# Design review: a helical minibinder against a Neoehrlichia DUF3168 domain-containing protein

Target sequence: MILINEAYQLILNLLKSDKNISSIVTEVYAQLPKKSSLPCICLHVNSCKMVNTFSNVALEVYLTCNVYSYSIDDTFIIIDYIKRLLDGYIFNKFSMMYRLIFKRYHNTYHNDSTLYSSIEFLLLIQ

Starting binder sequence: NSSSSRYDMMRRLAKLMKASIEFKKKFSKKMEELSEELEKEDSEETRRKMAEAWDEFEEFHAKIDAKALKILEEAS

Here is the predicted structure of the unmutated complex.
């Protein structure tokens, strides 16, 4: 729980501080506000699962970046930037190792002409 | 299973667990050193070394898990 929140905040800060993302994304949110500035990213923890084997204990945390924009071109650019930044990212904190693994991308057209896309990652904590 | 067979099974499993713990210590130290190196200079070479070390760790514990499963199956 503390480990997940720390990892969440670190990843949120990575998204906020990246030059490529910052050049096109107005805001990166933890919780999407009623009046959000587009394009934006919202980072979500979907689920957490502990995996135990004889030799190892790992925590699998499933994360989703939701991307909102008015332009399909911007959406694809933002998703590509997120994937390049996060896929394969490894860090060490609190004596644990963290690795982000790209899982899938899903593009869904939403109401009111706003484009909504999701990019999903597995965060391994070991 | 006889009591002798169970004692042998437990002894073999304990040996595997000891090896696993020692490998995890080496892996953690190596990753800590690479992480410090990455903080000083974010290089593609250091990131590659981290990914390789992580892959080696995954392979090692998968082999340990497979050996443990065999020991348990032989005792059943």
């Amino acid at each position: 729980m503390i480990l997940i929140n720390e990892a969440y905040q670190l990843i949120l800060n990575l998204l906020k501080s990246d030059k490529n993302i910052s050049s096109i994304v107005t805001e990166v949110y933890a919780q999407l506000p009623k009046k959000s500035s587009l394009p934006c990213i919202c980072l979500h923890v979907n689920s957490c699962k502990m995996v135990n084997t004889f030799s190892n204990v790992a925590l699998e945390v499933y994360l989703t970046c939701n991307v909102y924009s008015y332009s399909i071109d911007d959406t694809f650019i933002i998703i590509d930037y997120i994937k390049r930044l996060l896929d394969g990212y490894i860090f060490n904190k609190f004596s644990m190792m963290y690795r982000l693994i790209f899982k899938r991308y899903h593009n869904t057209y939403h109401n009111d002409s706003t484009l909504y896309s999701s990019i999903e990652f597995l965060l391994l904590i070991q | 299973n006889s009591s002798s067979s169970r004692y042998d099974m437990m002894r073999r499993l304990a040996k595997l667990m000891k090896a696993s713990i020692e490998f995890k210590k080496k892996f953690s130290k190596k990753m800590e050193e690479l992480s410090e190196e990455l903080e000083k200079e974010d290089s593609e070479e250091t990131r590659r070394k981290m990914a390789e070390a992580w892959d080696e760790f995954e392979e090692f514990h998968a082999k340990i898990d497979a050996k443990a499963l065999k020991i348990l199956e032989e005792a059943s």

The site on the target combines a loop, Phe54 and Ser55, with strand residues that include Thr53, Asn56, Ile90, Met97, Arg99 and Gln126. The 76-residue binder lays two helices across it. All structures here are predicted, and the binding verdicts are computed from them rather than measured.

Each step alters the template, meaning the best design so far, and is compared with it. Target residues are marked as such, and all others belong to the binder.

## Step 1: Glu58 to Asn

With Glu58 to Asn, the predicted association with the target seems to hold. Glu58, on helix 2, only grazes target Leu124 and Gln126, whereas the shorter, neutral Asn hydrogen-bonds to that glutamine. Arg47, Ala51 and Trp54 also gain hydrogen bonds, and Ser20 loses one. The additions bring no clear advantage, and the template stays.

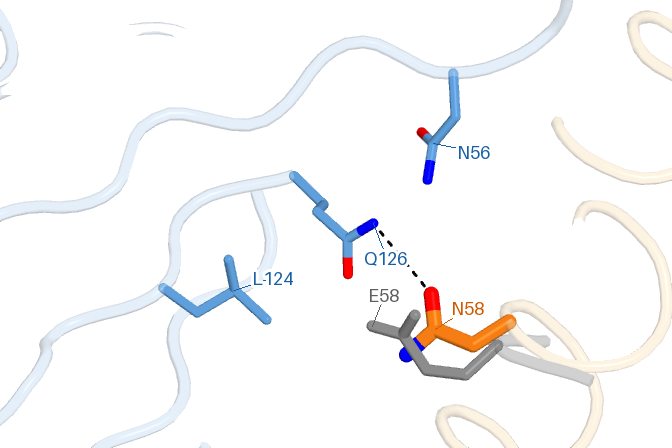
Glu58 to Asn beside target Asn56, Leu124 and Gln126, with the old side chain gray, the new one orange and target residues blue. Dashes in these pictures mark polar contacts in a single prediction; a bond that most other predictions lack is treated as absent in the text.

## Step 2: Phe27 to Leu, Met31 to Leu, Arg47 to Ile

Together, Phe27 to Leu, Met31 to Leu and Arg47 to Ile seem to hurt modelled binding. Both helix 1 leucines still rest against target Met97, and Leu31 also reaches target Asn92. On helix 2, Ile47 gives up the arginine's contact with target Tyr89. That loss or the smaller side chain at 27 could be responsible, but the effects cannot be separated. None is kept.

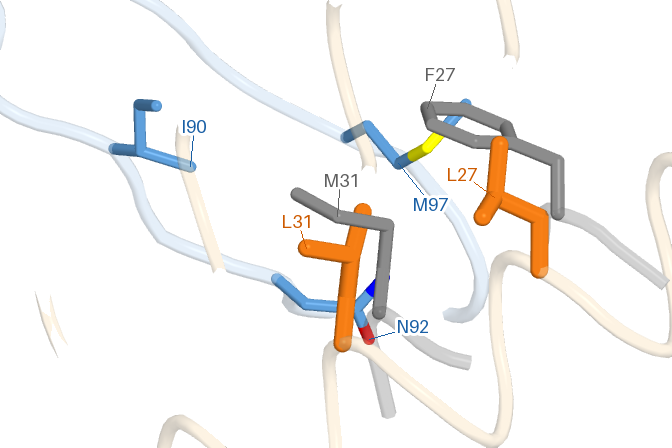
Met31 to Leu and Phe27 to Leu, with target Ile90, Asn92 and Met97.

## Step 3: Glu32 to Arg

According to the prediction, Glu32 to Arg likely has no effect on binding. Either side chain at this helix 1 position only brushes target Asn92, which may be why reversing the charge matters so little. Glu32 stays.

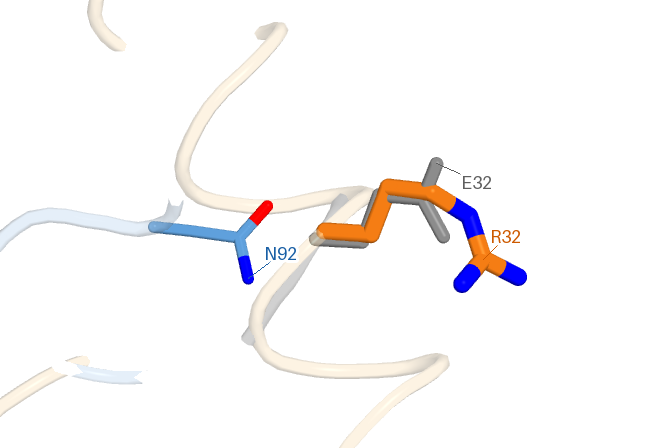
Glu32 to Arg, with target Asn92.

## Step 4: Glu58 to Asp

In this binder, Glu58 to Asp reduces predicted binding. Where Glu skimmed target Leu124 and Gln126, Asp forms a salt bridge with target Arg99, but Asp55 loses its own bridge to that arginine. Trp54 also leaves target Tyr98, and a hydrogen bond is lost at Ser20 while one appears at Ser35. The new bridge seems to displace an existing one and unsettle nearby packing. Glu58 stays.

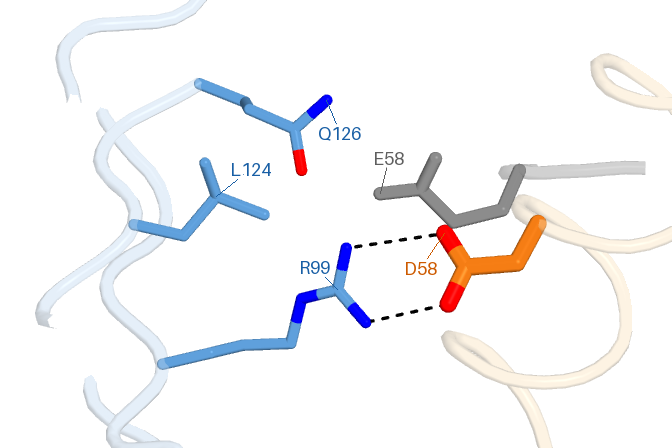
Glu58 to Asp, with target Arg99, Leu124 and Gln126.

## Step 5: Leu13 to Pro, Met17 to Ser, Asp55 to Ala

Applied together, Leu13 to Pro, Met17 to Ser and Asp55 to Ala are predicted to be severely detrimental to binding. In the template, Leu13 and Met17 on helix 1 cover target Phe54, and Asp55 pairs with target Arg99. The variant cannot be placed reliably, so its contacts are unknown. Proline may distort the helix, serine offers little hydrophobic surface, and alanine cannot form a salt bridge. All three are dropped.

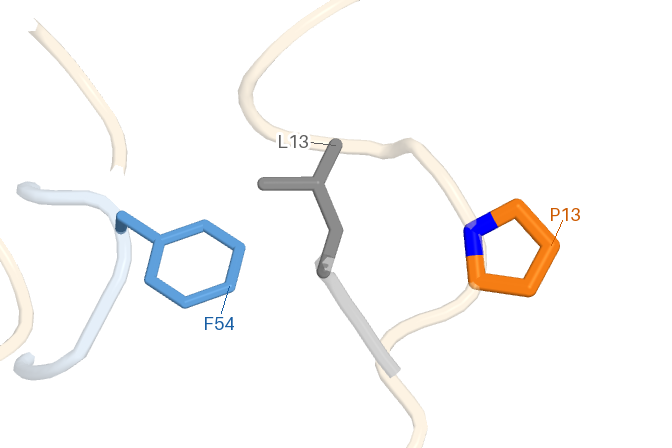
Leu13 to Pro beside target Phe54, with the variant laid onto the template's pose.

## Step 6: Leu13 to Ile, Glu58 to Asp, His61 to Tyr

With Leu13 to Ile, Glu58 to Asp and His61 to Tyr, the computed association seems to deteriorate sharply. No trustworthy arrangement of the complex emerges. His61, on helix 2, lies against target Ser55 and Asn56, where a larger ring might crowd the loop, and β-branched Ile may fit target Phe54 less well than Leu. Asp58 is unfavorable alone, but its share here is unknown. The template is unchanged.

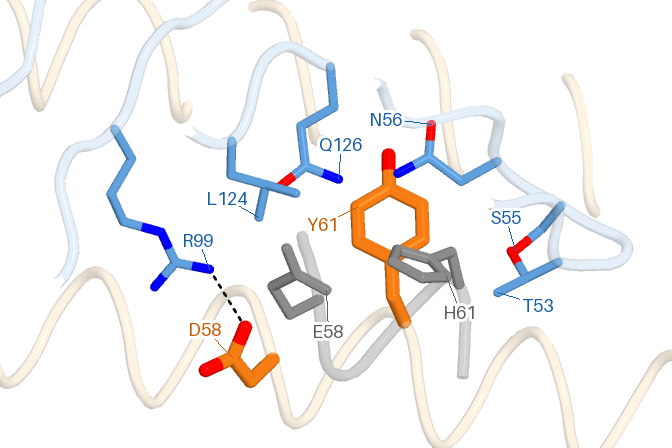
His61 to Tyr and Glu58 to Asp, with target residues including Ser55, Asn56 and Arg99.

## Step 7: Arg47 to Asp, Met50 to Ile, His61 to Gln

The combination of Arg47 to Asp, Met50 to Ile and His61 to Gln seems to hurt predicted binding badly. The original helix 2 residues touch target Tyr89, target Ile90, and target Ser55 and Asn56, respectively. The variant's position on the target is too uncertain to read contacts from. Disturbing several supports along one helix is a plausible cause, and the set is discarded.

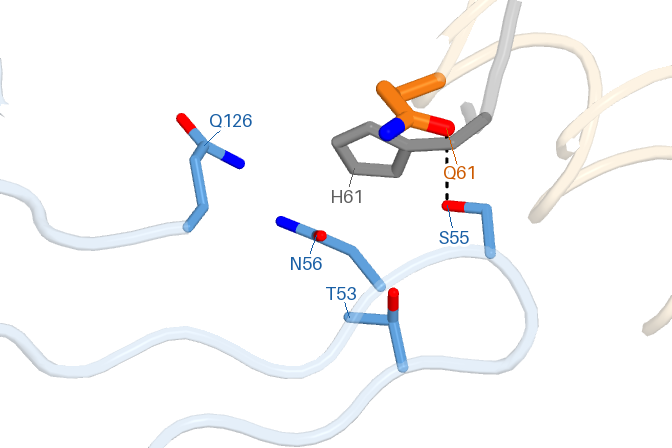
His61 to Gln, with target Thr53, Ser55, Asn56 and Gln126.

## Step 8: Trp54 to Tyr, Phe57 to Leu, Glu58 to Asp

As modelled, Trp54 to Tyr, Phe57 to Leu and Glu58 to Asp together likely diminish binding. From helix 2, Trp54 spans target Ile90, Met97, Tyr98, Arg99, Leu124 and Gln126, of which Tyr retains only Ile90 and Arg99. Leu57 loses the phenylalanine's contact with target Asn56, and Phe27 leaves target Met97. Asp58 again bridges to target Arg99. The smaller side chains probably cover the strands less well, although Asp58 may also contribute. None is kept.

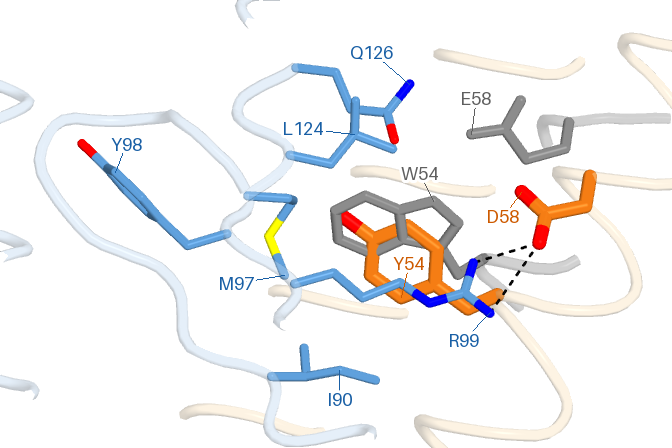
Trp54 to Tyr and Glu58 to Asp, with target Ile90, Met97, Tyr98, Arg99, Leu124 and Gln126.

## Step 9: Met17 to Lys

In this binder, Met17 to Lys boosts predicted binding. Like Met, Lys lies against target Phe54, and it adds a hydrogen bond to that residue's backbone. Ser20 settles against target Ser55, while Lys24 loses its bond there. Lysine seems suited to this loop because its hydrocarbon stem can cover the ring while its amine reaches the backbone. Lys17 enters the template.

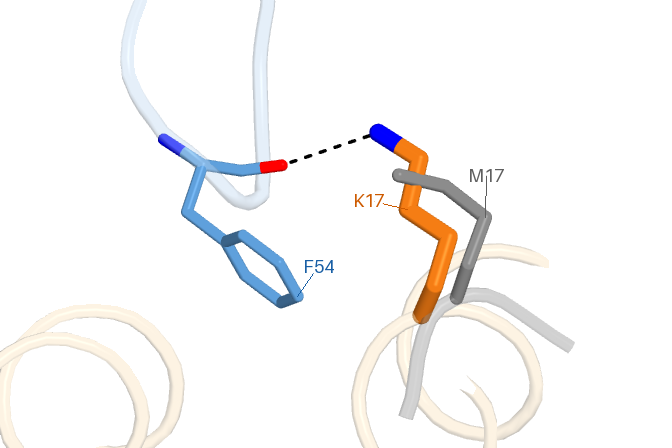
Met17 to Lys, with target Phe54.

## Step 10: Asp55 to Lys

Asp55 to Lys is predicted to be detrimental to binding the target. The salt bridge from this helix 2 position to target Arg99 disappears, and Lys finds no lasting partner, plausibly because like charges repel. Glu58 takes up the arginine, but as in step 4, a bridge from 58 does not appear to replace one from 55. Asp55 stays.

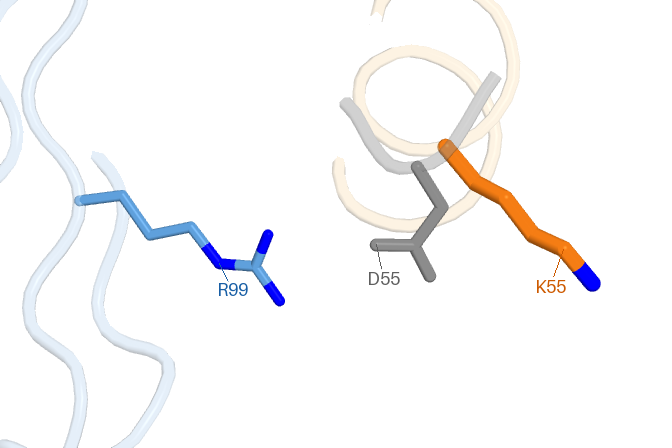
Asp55 to Lys, with target Arg99.

## Step 11: Asp65 to Glu

With Asp65 to Glu, the modelled association seems to deteriorate. Asp65, on helix 2, hydrogen-bonds to target Thr53 and Ser55 and to the backbone of target Phe54 and Ser55. Glu keeps these bonds and adds packing, but the His61 backbone loses its bond to target Ser55. The contacts explain the result only partly; the extra methylene may strain the fit against the loop. Asp65 stays.

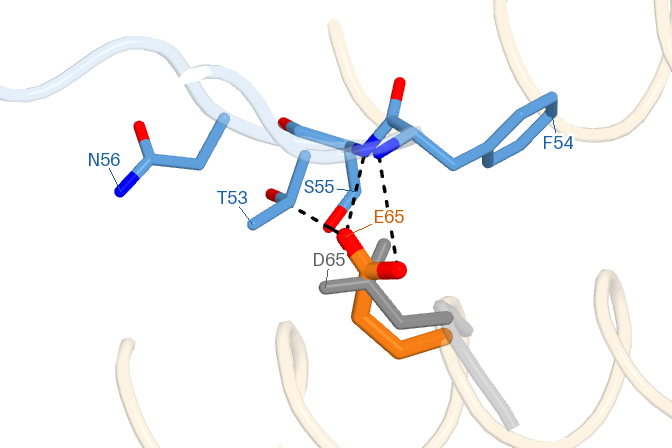
Asp65 to Glu, with target Thr53, Phe54, Ser55 and Asn56.

## Step 12: Leu16 to Lys, Lys17 to Tyr, Ala68 to Leu

Together, Leu16 to Lys, Lys17 to Tyr and Ala68 to Leu seem to hurt computed binding. All three positions surround target Phe54. Leu68 still touches it, but Lys16 disengages, Tyr17 keeps only the backbone hydrogen bond, and Leu13 loses contact too. Gains at Lys24 and Asp65 apparently fail to offset this opening of the hydrophobic pocket. The template is unchanged.

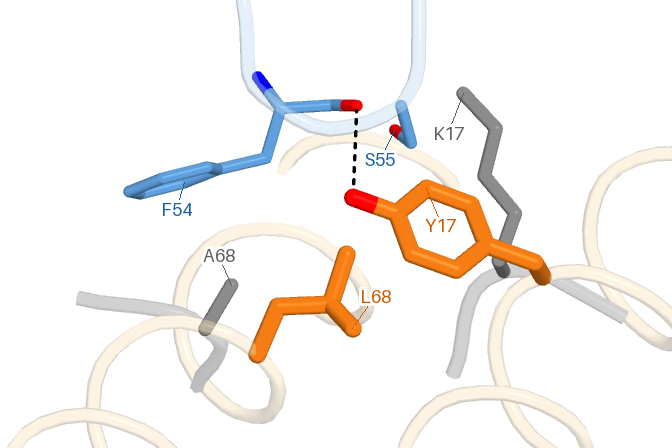
Lys17 to Tyr and Ala68 to Leu, with target Phe54 and Ser55.

## Step 13: Lys17 to Ile

The prediction is that Lys17 to Ile likely diminishes binding. Ile still meets target Phe54, but its side chain cannot hydrogen-bond to the backbone, and Ser20 no longer nestles against target Ser55. Alongside Met and Tyr, this suggests that position 17 does best with both packing and a hydrogen bond. Lys17 stays.

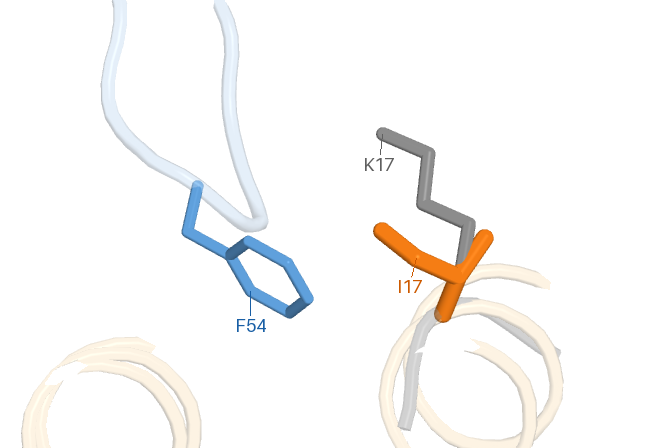
Lys17 to Ile, with target Phe54.

## Step 14: Ser28 to Leu

In this binder, Ser28 to Leu boosts expected binding. The small, polar serine on helix 1 hardly reaches target Met97, while Leu sits against it, probably a better match for that nonpolar side chain. Phe27 shifts from target Met97 to target Gln126, Lys24 bonds to the backbone of target Val57, and Ser20 loses its bond to target Ser55. Leu28 joins the template.

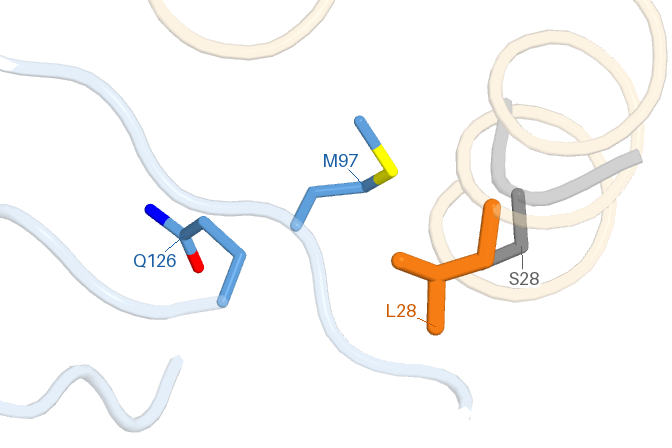
Ser28 to Leu, with target Met97 and Gln126.

## Step 15: Arg47 to Met

Arg47 to Met is predicted to be neutral for binding the target. In the current template, Arg47 only skims target Tyr89 and Ile90. Met makes firmer contact with the isoleucine, but added packing at this margin of the site appears to count for little. Met47 is not adopted.

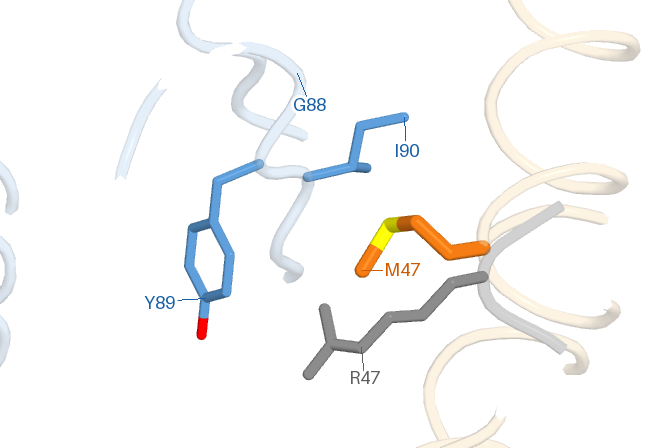
Arg47 to Met, with target Gly88, Tyr89 and Ile90.

## Step 16: Ser20 to Ala, Arg47 to Gln, His61 to Met

With Ser20 to Ala, Arg47 to Gln and His61 to Met, the predicted association seems to improve. Ala20 and Met61 both remain against target Ser55, and the backbone at 61 keeps its hydrogen bond to it. Gln47 has no persistent contact. Target Asn56 loses packing from positions 57 and 61 and gains it from Lys24.

These contacts do not clearly explain the gain. Ala and Met favor helices, and flexible Met may adapt well to the loop, but no single substitution can be credited. All three enter the template.

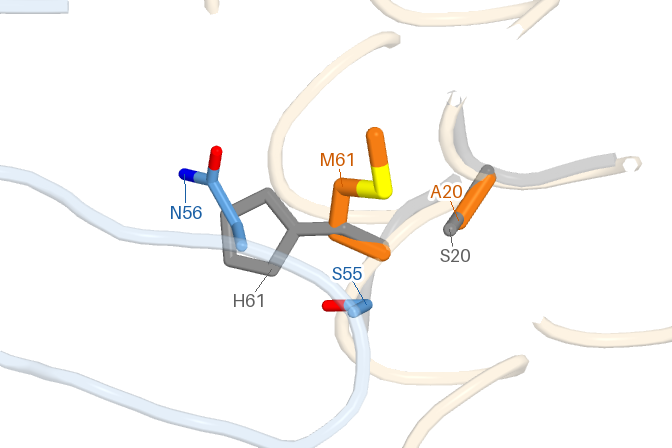
His61 to Met and Ser20 to Ala, with target Ser55 and Asn56.

## Step 17: Asp65 to Lys

Asp65 to Lys seems to hurt modelled binding. The aspartate's hydrogen bonds to target Thr53, Phe54 and Ser55 vanish, leaving only glancing contact. A lysine amine cannot accept hydrogen bonds as a carboxylate does, which probably accounts for the decline, despite new contacts from Lys24 and Leu28 to target Gln126. Asp65 stays.

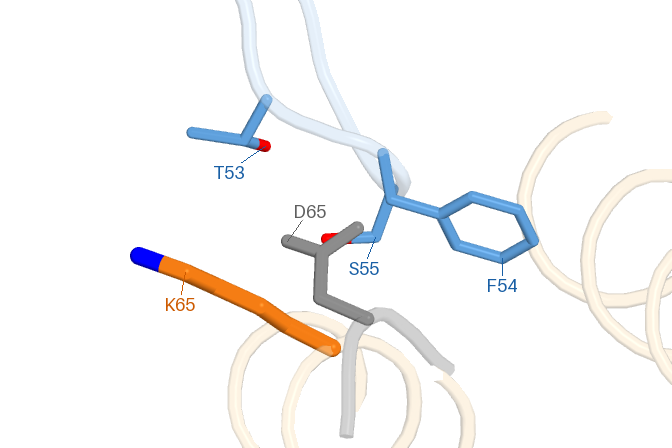
Asp65 to Lys, with target Thr53, Phe54 and Ser55.

## Step 18: Ser3 to Pro

By the prediction, Ser3 to Pro likely has no effect on binding. Neither residue engages the target, and the position lies at the start of helix 1, where proline is generally easier to accommodate than in mid-helix. Ser3 stays.

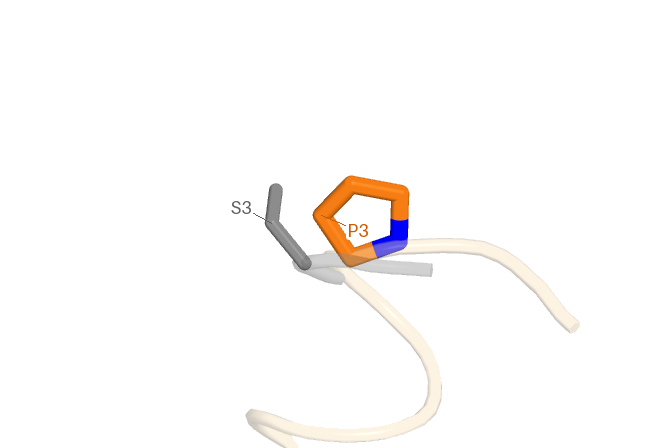
Ser3 to Pro, with the old binder laid onto the new pose and no target residue near enough to draw.

## The resulting design

Best design overall: NSSSSRYDMMRRLAKLKKAAIEFKKKFLKKMEELSEELEKEDSEETQRKMAEAWDEFEEFMAKIDAKALKILEEAS

It carries Met17 to Lys, Ser20 to Ala, Ser28 to Leu, Arg47 to Gln and His61 to Met. Its predicted binding is far better than that of the starting design, and its interface is modelled with confidence.

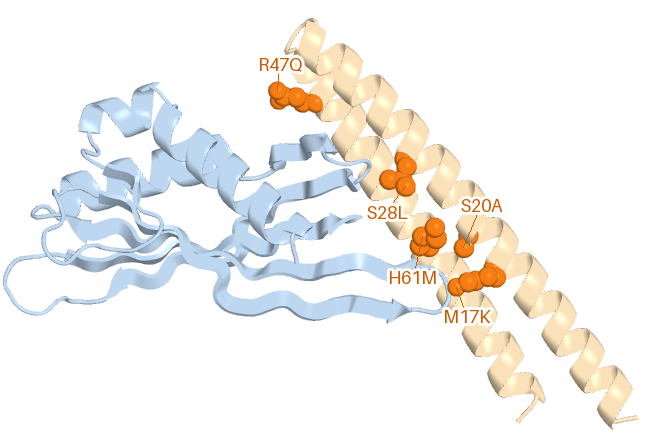
The whole final complex, with the target pale blue, the binder pale orange and side chains that differ from the start as orange spheres.

## What this target wants from a binder

At the target loop, the predictions favor a hydrophobic pocket around Phe54, built from binder Leu13, Leu16, Ile64 and Ala68. Lys17 completes it with a side chain that both packs and donates a hydrogen bond. Position 65 calls for a short hydrogen-bond acceptor facing target Thr53 to Ser55, with Asp preferred over both Glu and Lys. Ala20 and Met61 fit beside target Ser55, though they are supported only as a set with Gln47.

On the target strands, the predictions favor broad nonpolar coverage: a large aromatic, Trp, at 54, Leu28 and Met31 against target Met97, and Met50 against target Ile90. Of these, only Leu28 is tested alone. Target Arg99 is best paired with an acid at binder position 55. Positions 3, 32 and 47 tolerate the single substitutions tried.

The predictions argue against opening the pocket around target Phe54, reversing the charge at 55 or 65, and placing Asp at 58. Mid-helix proline, smaller residues at 54 and 57, and Tyr or Gln at 61 also merit caution, although each appears only in combination with other substitutions.